# Nanobody mutations at the surface of a plant dienelactone hydrolase domain

The target is a dienelactone hydrolase domain-containing protein from flowering plants (Mesangiospermae).

Target sequence: MASPQCCANPPTLNPAGGEGKVVDSFGGIKSYVAGAAESKAAVILVSDVFGFEAPNLRKIADKVASSGYFVVVPDFLHGDPLVLESTEKPFPVWIKEHGPDKAFEEAKPVIAALKEKGASTVGAVGYCWGAKVVAELAKAHEIQAAVMCHPSFVTVDDIKEVKCPIAILGAEIDRMSPPEVVKQFEQVLSSKSGIGHFVKIFPGVEHGWTVRYKSDDAHAVKSAEEALADMIDWFNKNLKAIGGACDPAPATSSV

Starting nanobody: QVQLQESGGGLEQPGGSLRLSCATSGVIFRFIDMGWYRQAPGKQRELVATFVLGDIIAYADFVEGRFTISRDNAKNTVYLQMNGLRPEDTAVYYCHAALYDPRGSDADEYWGQGTQVTVSS

Computed backbone of the complex, before any changes:
Amino acid sequence: MASPQCCANPPTLNPAGGEGKVVDSFGGIKSYVAGAAESKAAVILVSDVFGFEAPNLRKIADKVASSGYFVVVPDFLHGDPLVLESTEKPFPVWIKEHGPDKAFEEAKPVIAALKEKGASTVGAVGYCWGAKVVAELAKAHEIQAAVMCHPSFVTVDDIKEVKCPIAILGAEIDRMSPPEVVKQFEQVLSSKSGIGHFVKIFPGVEHGWTVRYKSDDAHAVKSAEEALADMIDWFNKNLKAIGGACDPAPATSSV
Amino acid sequence: QVQLQESGGGLEQPGGSLRLSCATSGVIFRFIDMGWYRQAPGKQRELVATFVLGDIIAYADFVEGRFTISRDNAKNTVYLQMNGLRPEDTAVYYCHAALYDPRGSDADEYWGQGTQVTVSS
């Protein structure tokens, strides 16, 4: 291993990876897109600090797209992902240029562009840093369903203000959002009226596992696949009842 | 306020070892970044080793496996074990920490006063 923290291993980025395509601008932002353009339901994937070229993030985008969604993965980092060993731009410097509040504002034109293409519902999932962006979108009710994976920078006060159904997929071993904090989020959500929620803590995995697992770690792979399935189920429940025209008109009732 | 206090510097011979300590008045579990920088005379301050985003460890290339960062959350202390010291490691070593404010896009940074490491030539 190149690092003593194997589960925090930054990805090898691949700008040509995935089965979708990179477009120069979607709602003003360079983006990876996948899925059928005519889909009535869309999902935005908001990356961690390592950006939208991460291979496992592209794999997630392709899988979500194959489940009947138009998927956008915007480059909110503008080609400037975090480089852990950088002397010139260490994390405290990098975060000043790449705050989640900036990405929150940039996501609004992306959502508008999705609606212009015909999406009637828009969901979002965020990973680590991206979970804070998604939390802000949920607080502003810019999206109809939210998923947060191993969130960073999300507070109990954020969760108090969410306005859409939200799923939280946490890691058992996580210093950014440890299980006790994730359980506080669940307690807050349970007290809210009219907001669906789903909270799950995955055993034996660490912060970032959903996008930074190693393919030869069978437990991490299985746990990442379970998180992906839970996320897709959440979006199916909360987006497709509006985004699909699959049911016949209900029979006229008597009375 | 958060205060950082380094100790463990001193004079050493090439190939020798030192262990630096950084005690903090804050809870180190809450820092998003926590680690060590150094500054040699006439040079800019540079990263040596740090915890990033809580649990990720980053080392500068010049460390070449000679230094190890660690922490003891119960003592609110971060350590730098320095082995295989070279004359070019001579510098003031600074403890550094950062807190991220989730309500804004800014990181509050904290620096110790530094501890001198001198490796004889």

The target's site combines a hydrophobic patch (Val49, Phe50, Leu84, Phe91), a helix bearing Pro92 and Ile95, and loops carrying Phe153 and Arg175. The nanobody's CDR2 covers the patch, CDR3 lies along the helix, and CDR1 touches Phe91 and Met176.

Numbering is sequential along each chain rather than by an antibody scheme, and all mutations are in the nanobody. Every structure and binding effect here, however plausible, is a prediction and not a measurement.

## CDR1 and CDR2 beside Arg175

F29E+G54R+A58Y underperforms the starting design in silico by a wide margin. Before mutation, Phe29 and Gly54 graze the target's Arg175, and Ala58 rests on its Leu84. The mutant has no reliable pose. Arginine may be repelled by Arg175, or tyrosine may crowd Leu84, but the effects cannot be separated.

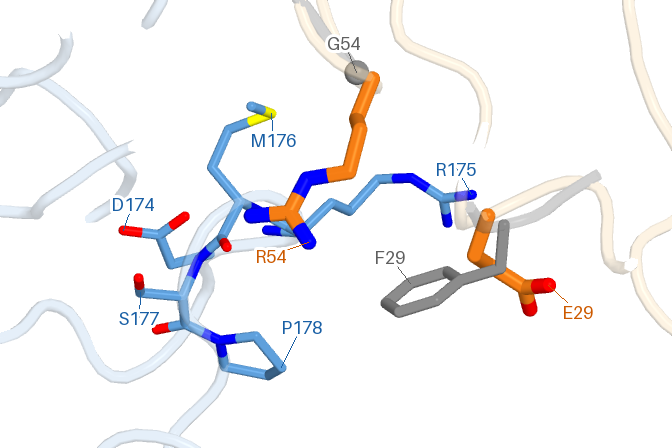
G54R and F29E, laid onto the earlier pose near target Asp174, Arg175 and Met176, with old side chains gray, new ones orange and target residues blue. In every panel, a dashed line is a polar contact in that particular model; the text follows the consensus of the predictions, so the two can differ.

L53N+D55G is predicted to be strongly deleterious. In the starting CDR2, Leu53 packs against the target's Val49 and Phe91, while Asp55 forms a salt bridge with its Arg175. The mutant cannot be placed with confidence, plausibly because it gives up a greasy side chain and a complementary charge together.

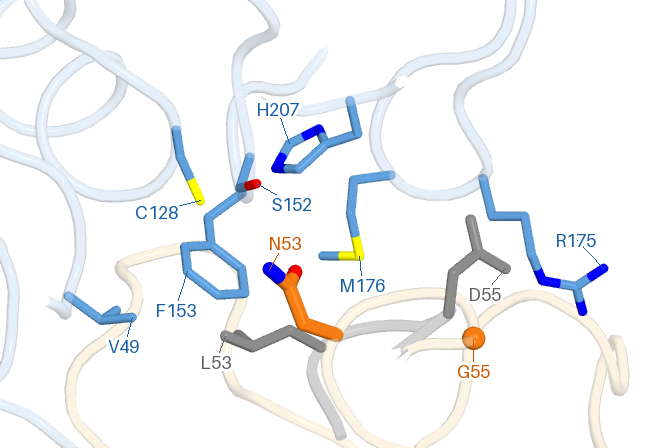
L53N and D55G, laid onto the earlier pose near target Val49, Phe153 and Arg175.

## CDR1 and CDR3 around Phe153

F31N+L99V+D106S is expected to enhance affinity greatly and becomes the running best. The new side chains touch little: Asn31 in CDR1 brushes the target's Phe153 and Met176, Ser106 in CDR3 skims Ile95 and Lys96, and position 99 still has no lasting contact.

The pose shifts, however. The nanobody's Leu53 now also reaches Cys128 and Phe153, and its Arg30 packs on Val181, while its Ile32 and Asp33 leave Phe91. This reseating may explain the gain, though no single mutation can be credited.

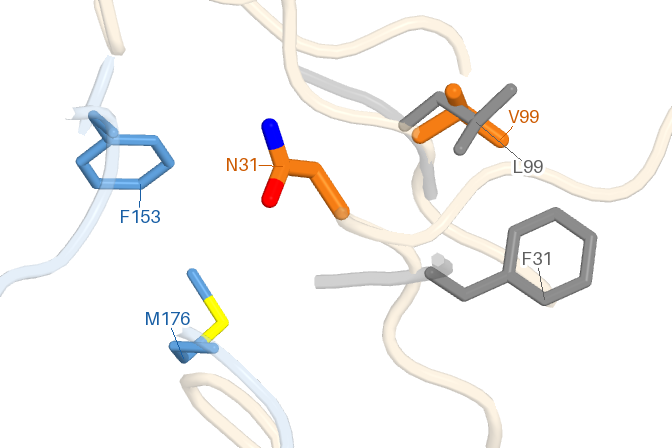
F31N and L99V near target Phe153 and Met176, with the old binder laid onto the new pose.

With I56T+H96N+Y100W, predicted affinity is far lower than for the running best. Ile56 in CDR2 had covered the target's Phe50 and Leu84. In CDR3, His96 had only grazed Pro92, whereas Tyr100 had fitted among Phe91, Pro92, Ile95 and Phe153. No dependable pose emerges. Threonine offers less hydrophobic surface, and tryptophan may be too large for the tyrosine's niche.

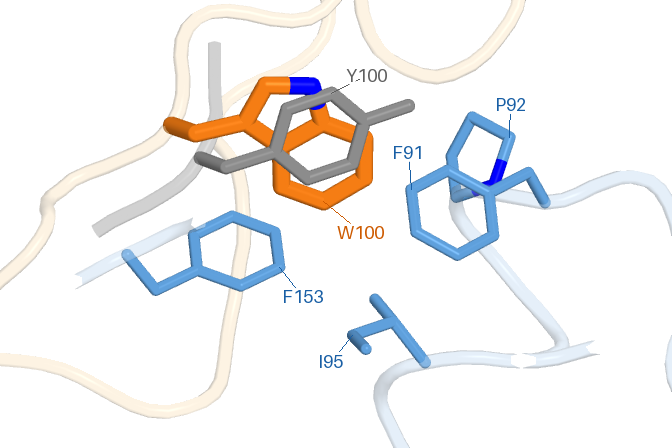
Y100W, laid onto the earlier pose among target Phe91, Pro92, Ile95 and Phe153.

## CDR2 from Arg175 to Phe50

G54S+D55L also underperforms heavily in silico. In the running best, Gly54 lies lightly against the target's Arg175 and Met176, and Asp55 hydrogen-bonds to the Arg175 backbone despite the like charge of nearby Asp174. The mutant's placement is uncertain. A leucine side chain cannot make that bond, and serine may restrict a turn that suits glycine.

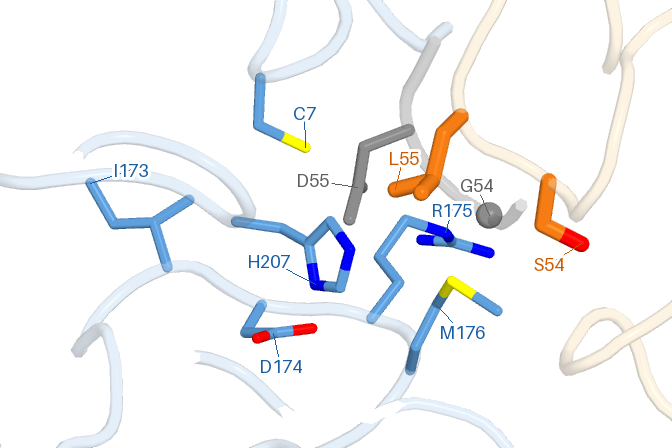
D55L and G54S near target Asp174, Arg175 and Met176.

I28P+I56L is predicted to be beneficial and is carried forward as the running best. Pro28 in CDR1 just reaches the target's Arg175, where isoleucine had no stable contact. Leu56 covers Phe50 and Leu84, as Ile56 did, so the contacts hardly explain the gain. Proline might stiffen the loop, or leucine might fit the patch more comfortably.

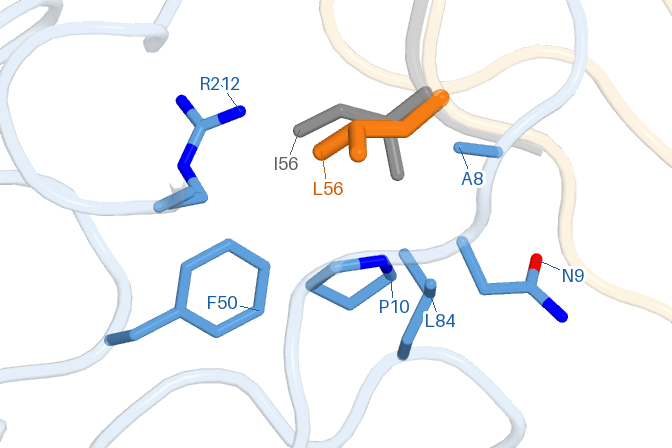
I56L beside target Phe50 and Leu84.

L56D+D101R+S105R is expected to reduce affinity sharply. It replaces Leu56 and two CDR3 residues with only faint contacts: Asp101 near the target's Phe153, and Ser105 near Ile95 and Lys96. No convincing pose is found. Burying aspartate against Phe50 and Leu84 would be costly, and the arginines add positive charge near the target's lysines.

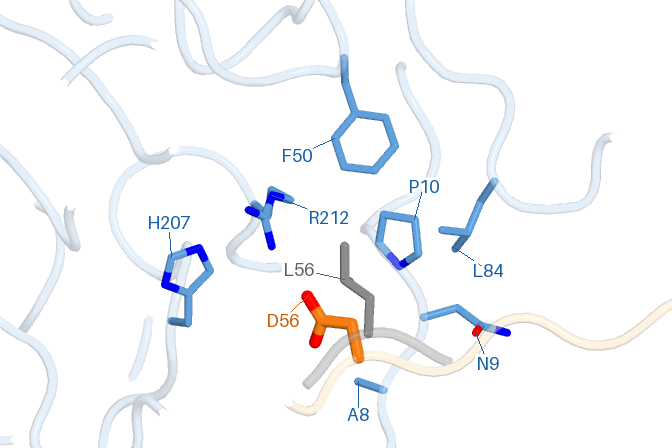
L56D, laid onto the earlier pose beside target Phe50 and Leu84.

## The rim of the interface

Predicted affinity is lower for I57W+P102L+S105H. All three original residues touch the target only lightly. Trp57 in CDR2 now packs against the target's N-terminal Met1, Ala2 and Ser3 and hydrogen-bonds with Ser3. In CDR3, Leu102 meets Thr155, and His105 meets Gly99 and Asp101. The added contacts do not account for the loss, although a chain end is often mobile and may make a poor anchor.

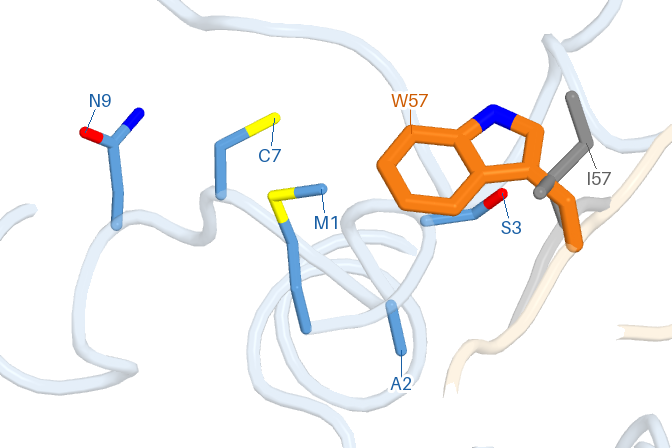
I57W beside target Met1, Ala2 and Ser3.

Y59F+R103D+G104D is predicted to be neutral, so the running best stays. Phe59 in CDR2 grazes the target's Glu85, as tyrosine did. In CDR3, Asp103 turns a faint contact with Lys132 into a salt bridge but also approaches the negative Asp158. Asp104 loses glycine's light contacts, while Pro102 settles onto Phe153 and Thr155 and makes a backbone hydrogen bond to Lys132. These gains and costs may cancel.

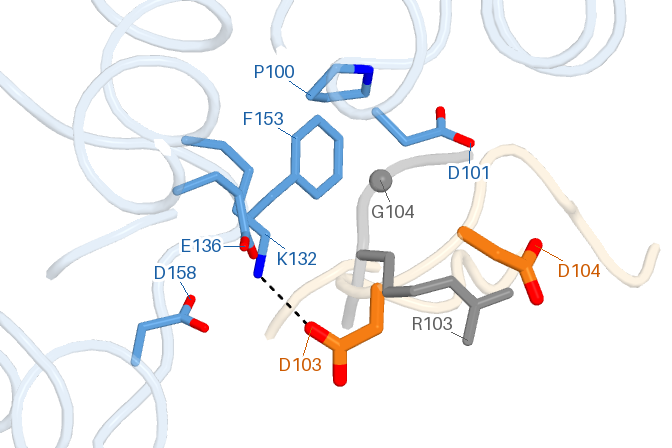
R103D and G104D near target Lys132, Phe153 and Asp158.

## The hydrophobic patch and neighboring loops

N31F+G54R+L56F is predicted to be highly deleterious. The restored Phe31 packs on the target's Phe153 and Thr155, and Arg54 presses against the like-charged Arg175. Phe56 abandons Phe50 and Leu84 for Ala8, Cys128, His207 and Arg212.

The nanobody's Asp55 regains its salt bridge, but its Leu53 loses Cys128 and its framework Asn73 loses a hydrogen bond to Arg175. Charge repulsion and a displaced CDR2 are plausible causes.

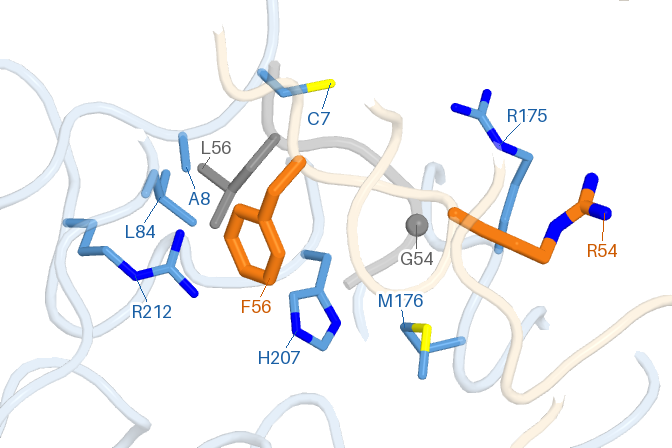
L56F and G54R near target Ala8, Leu84, Arg175, His207 and Arg212.

For L53V+G54K, predicted affinity is much lower. Leu53 had spanned the target's Val49, Phe91, Cys128 and Phe153, with Gly54 next to Arg175. The mutant's pose is unresolved. Valine may be too short for that pocket, and lysine would bring another positive charge toward Arg175.

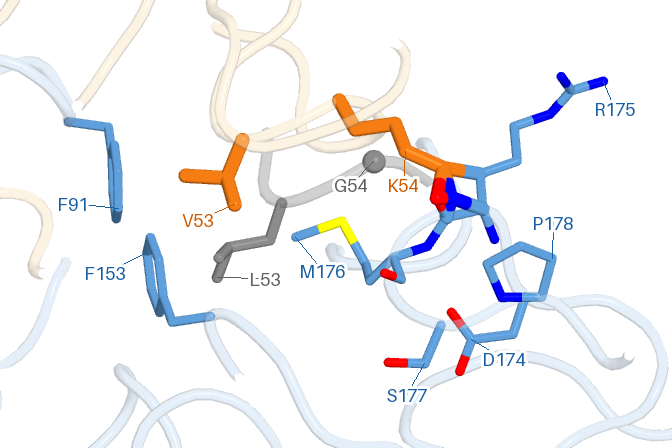
L53V and G54K near target Phe91, Phe153 and Arg175.

L56V+S105G underperforms the running best in silico. Val56 keeps the target's Leu84 but no longer reaches Phe50, and the neighboring Asp55 loses its hydrogen bond to the Arg175 backbone. Gly105, like serine, only skims the Ile95 region. The shorter side chain at 56 seems the likelier cause, though a more flexible CDR3 could contribute.

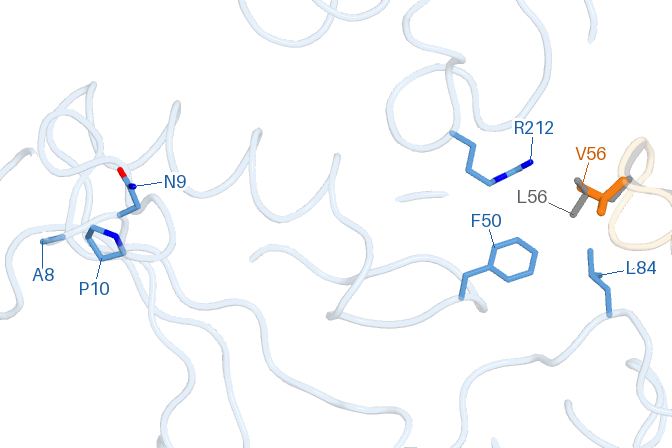
L56V beside target Phe50 and Leu84.

L53F+G104L is expected to reduce affinity substantially. Phe53 retains leucine's partners and adds the target's Met176. Leu104 makes no persistent contact, while the nanobody's Pro102 packs on Phe153 and Thr155 and its Ser105 on Gly99. The contacts leave the drop unexplained. Since position 104 accepted aspartate in a neutral mutant, crowding at 53 is a reasonable suspicion.

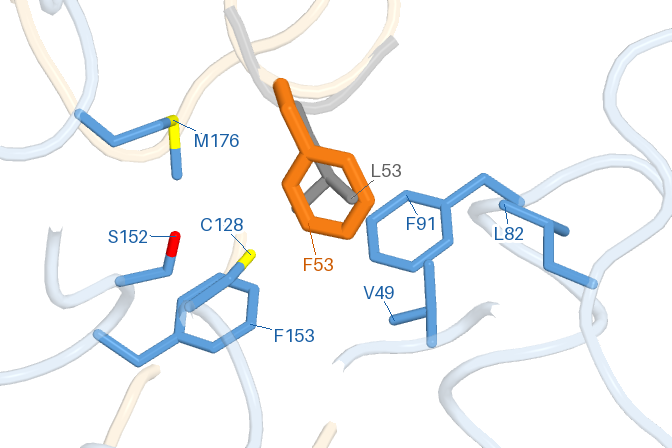
L53F among target Val49, Phe91, Cys128, Phe153 and Met176.

## The edges near Leu84 and Thr155

I57E+P102L leaves predicted affinity essentially unchanged and is not kept. Glu57 brushes the target's Leu84, as isoleucine did. Leu102 firms up proline's light contacts, packing on Thr155 and making a backbone hydrogen bond to Lys132. Its apparent tolerance here suggests that the earlier loss with P102L owed more to I57W or S105H.

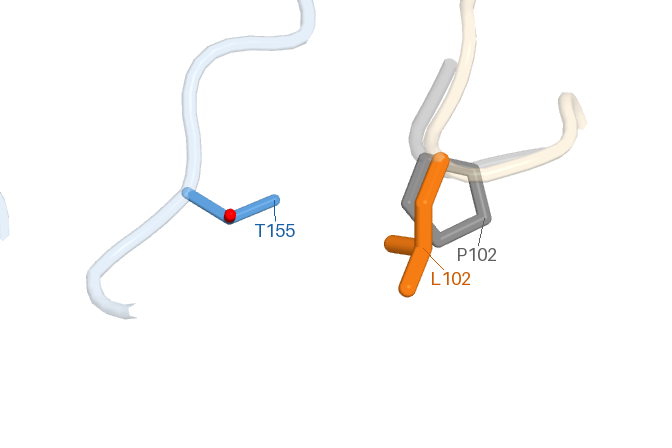
P102L beside target Thr155.

## The whole interface

The best design overall carries I28P+F31N+L99V+D106S+I56L. It far outperforms the starting nanobody in silico, and its interface is modelled with confidence.

Final nanobody: QVQLQESGGGLEQPGGSLRLSCATSGVPFRNIDMGWYRQAPGKQRELVATFVLGDLIAYADFVEGRFTISRDNAKNTVYLQMNGLRPEDTAVYYCHAAVYDPRGSSADEYWGQGTQVTVSS

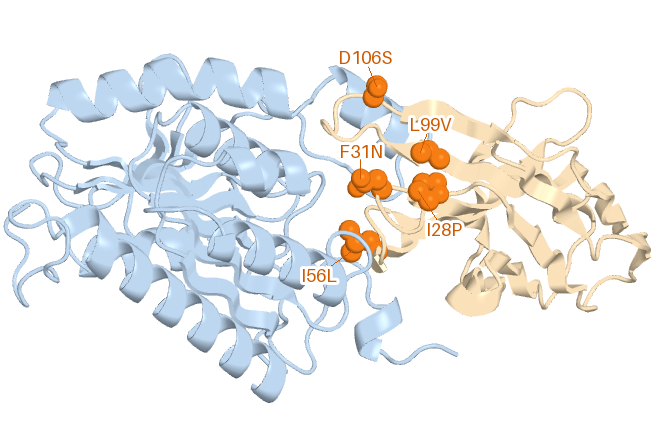
The final complex, with the target pale blue, the nanobody pale orange and side chains that differ from the start as orange spheres.

The predictions favor a hydrophobic core of closely fitting side chains. The nanobody's Leu53 sits among Val49, Phe91, Cys128 and Phe153, and its Leu56 covers Phe50 and Leu84, supported by Val52 and Ala58. Its Tyr100 bridges Phe91, Pro92, Ile95 and Phe153, while Ala98, Ala107 and Glu109 surround Pro92. Mutants with polar, shorter or aromatic replacements for either leucine all fare worse, as does the one with Trp100, though each carries other mutations too.

Around the target's Arg175, the predictions favor hydrogen bonds, supplied by the nanobody's Asp55, Asn73 and Phe29 backbone. Its Arg30 bonds to the backbones of Val154 and Met176. Glycine is the safest choice at 54, where positive charge especially looks worth avoiding.

Nanobody positions 57, 59 and 102 to 104 tolerate some substitutions, but added contacts at this rim bring no predicted gain. The models favor preserving the fit of the core over reaching for more surface.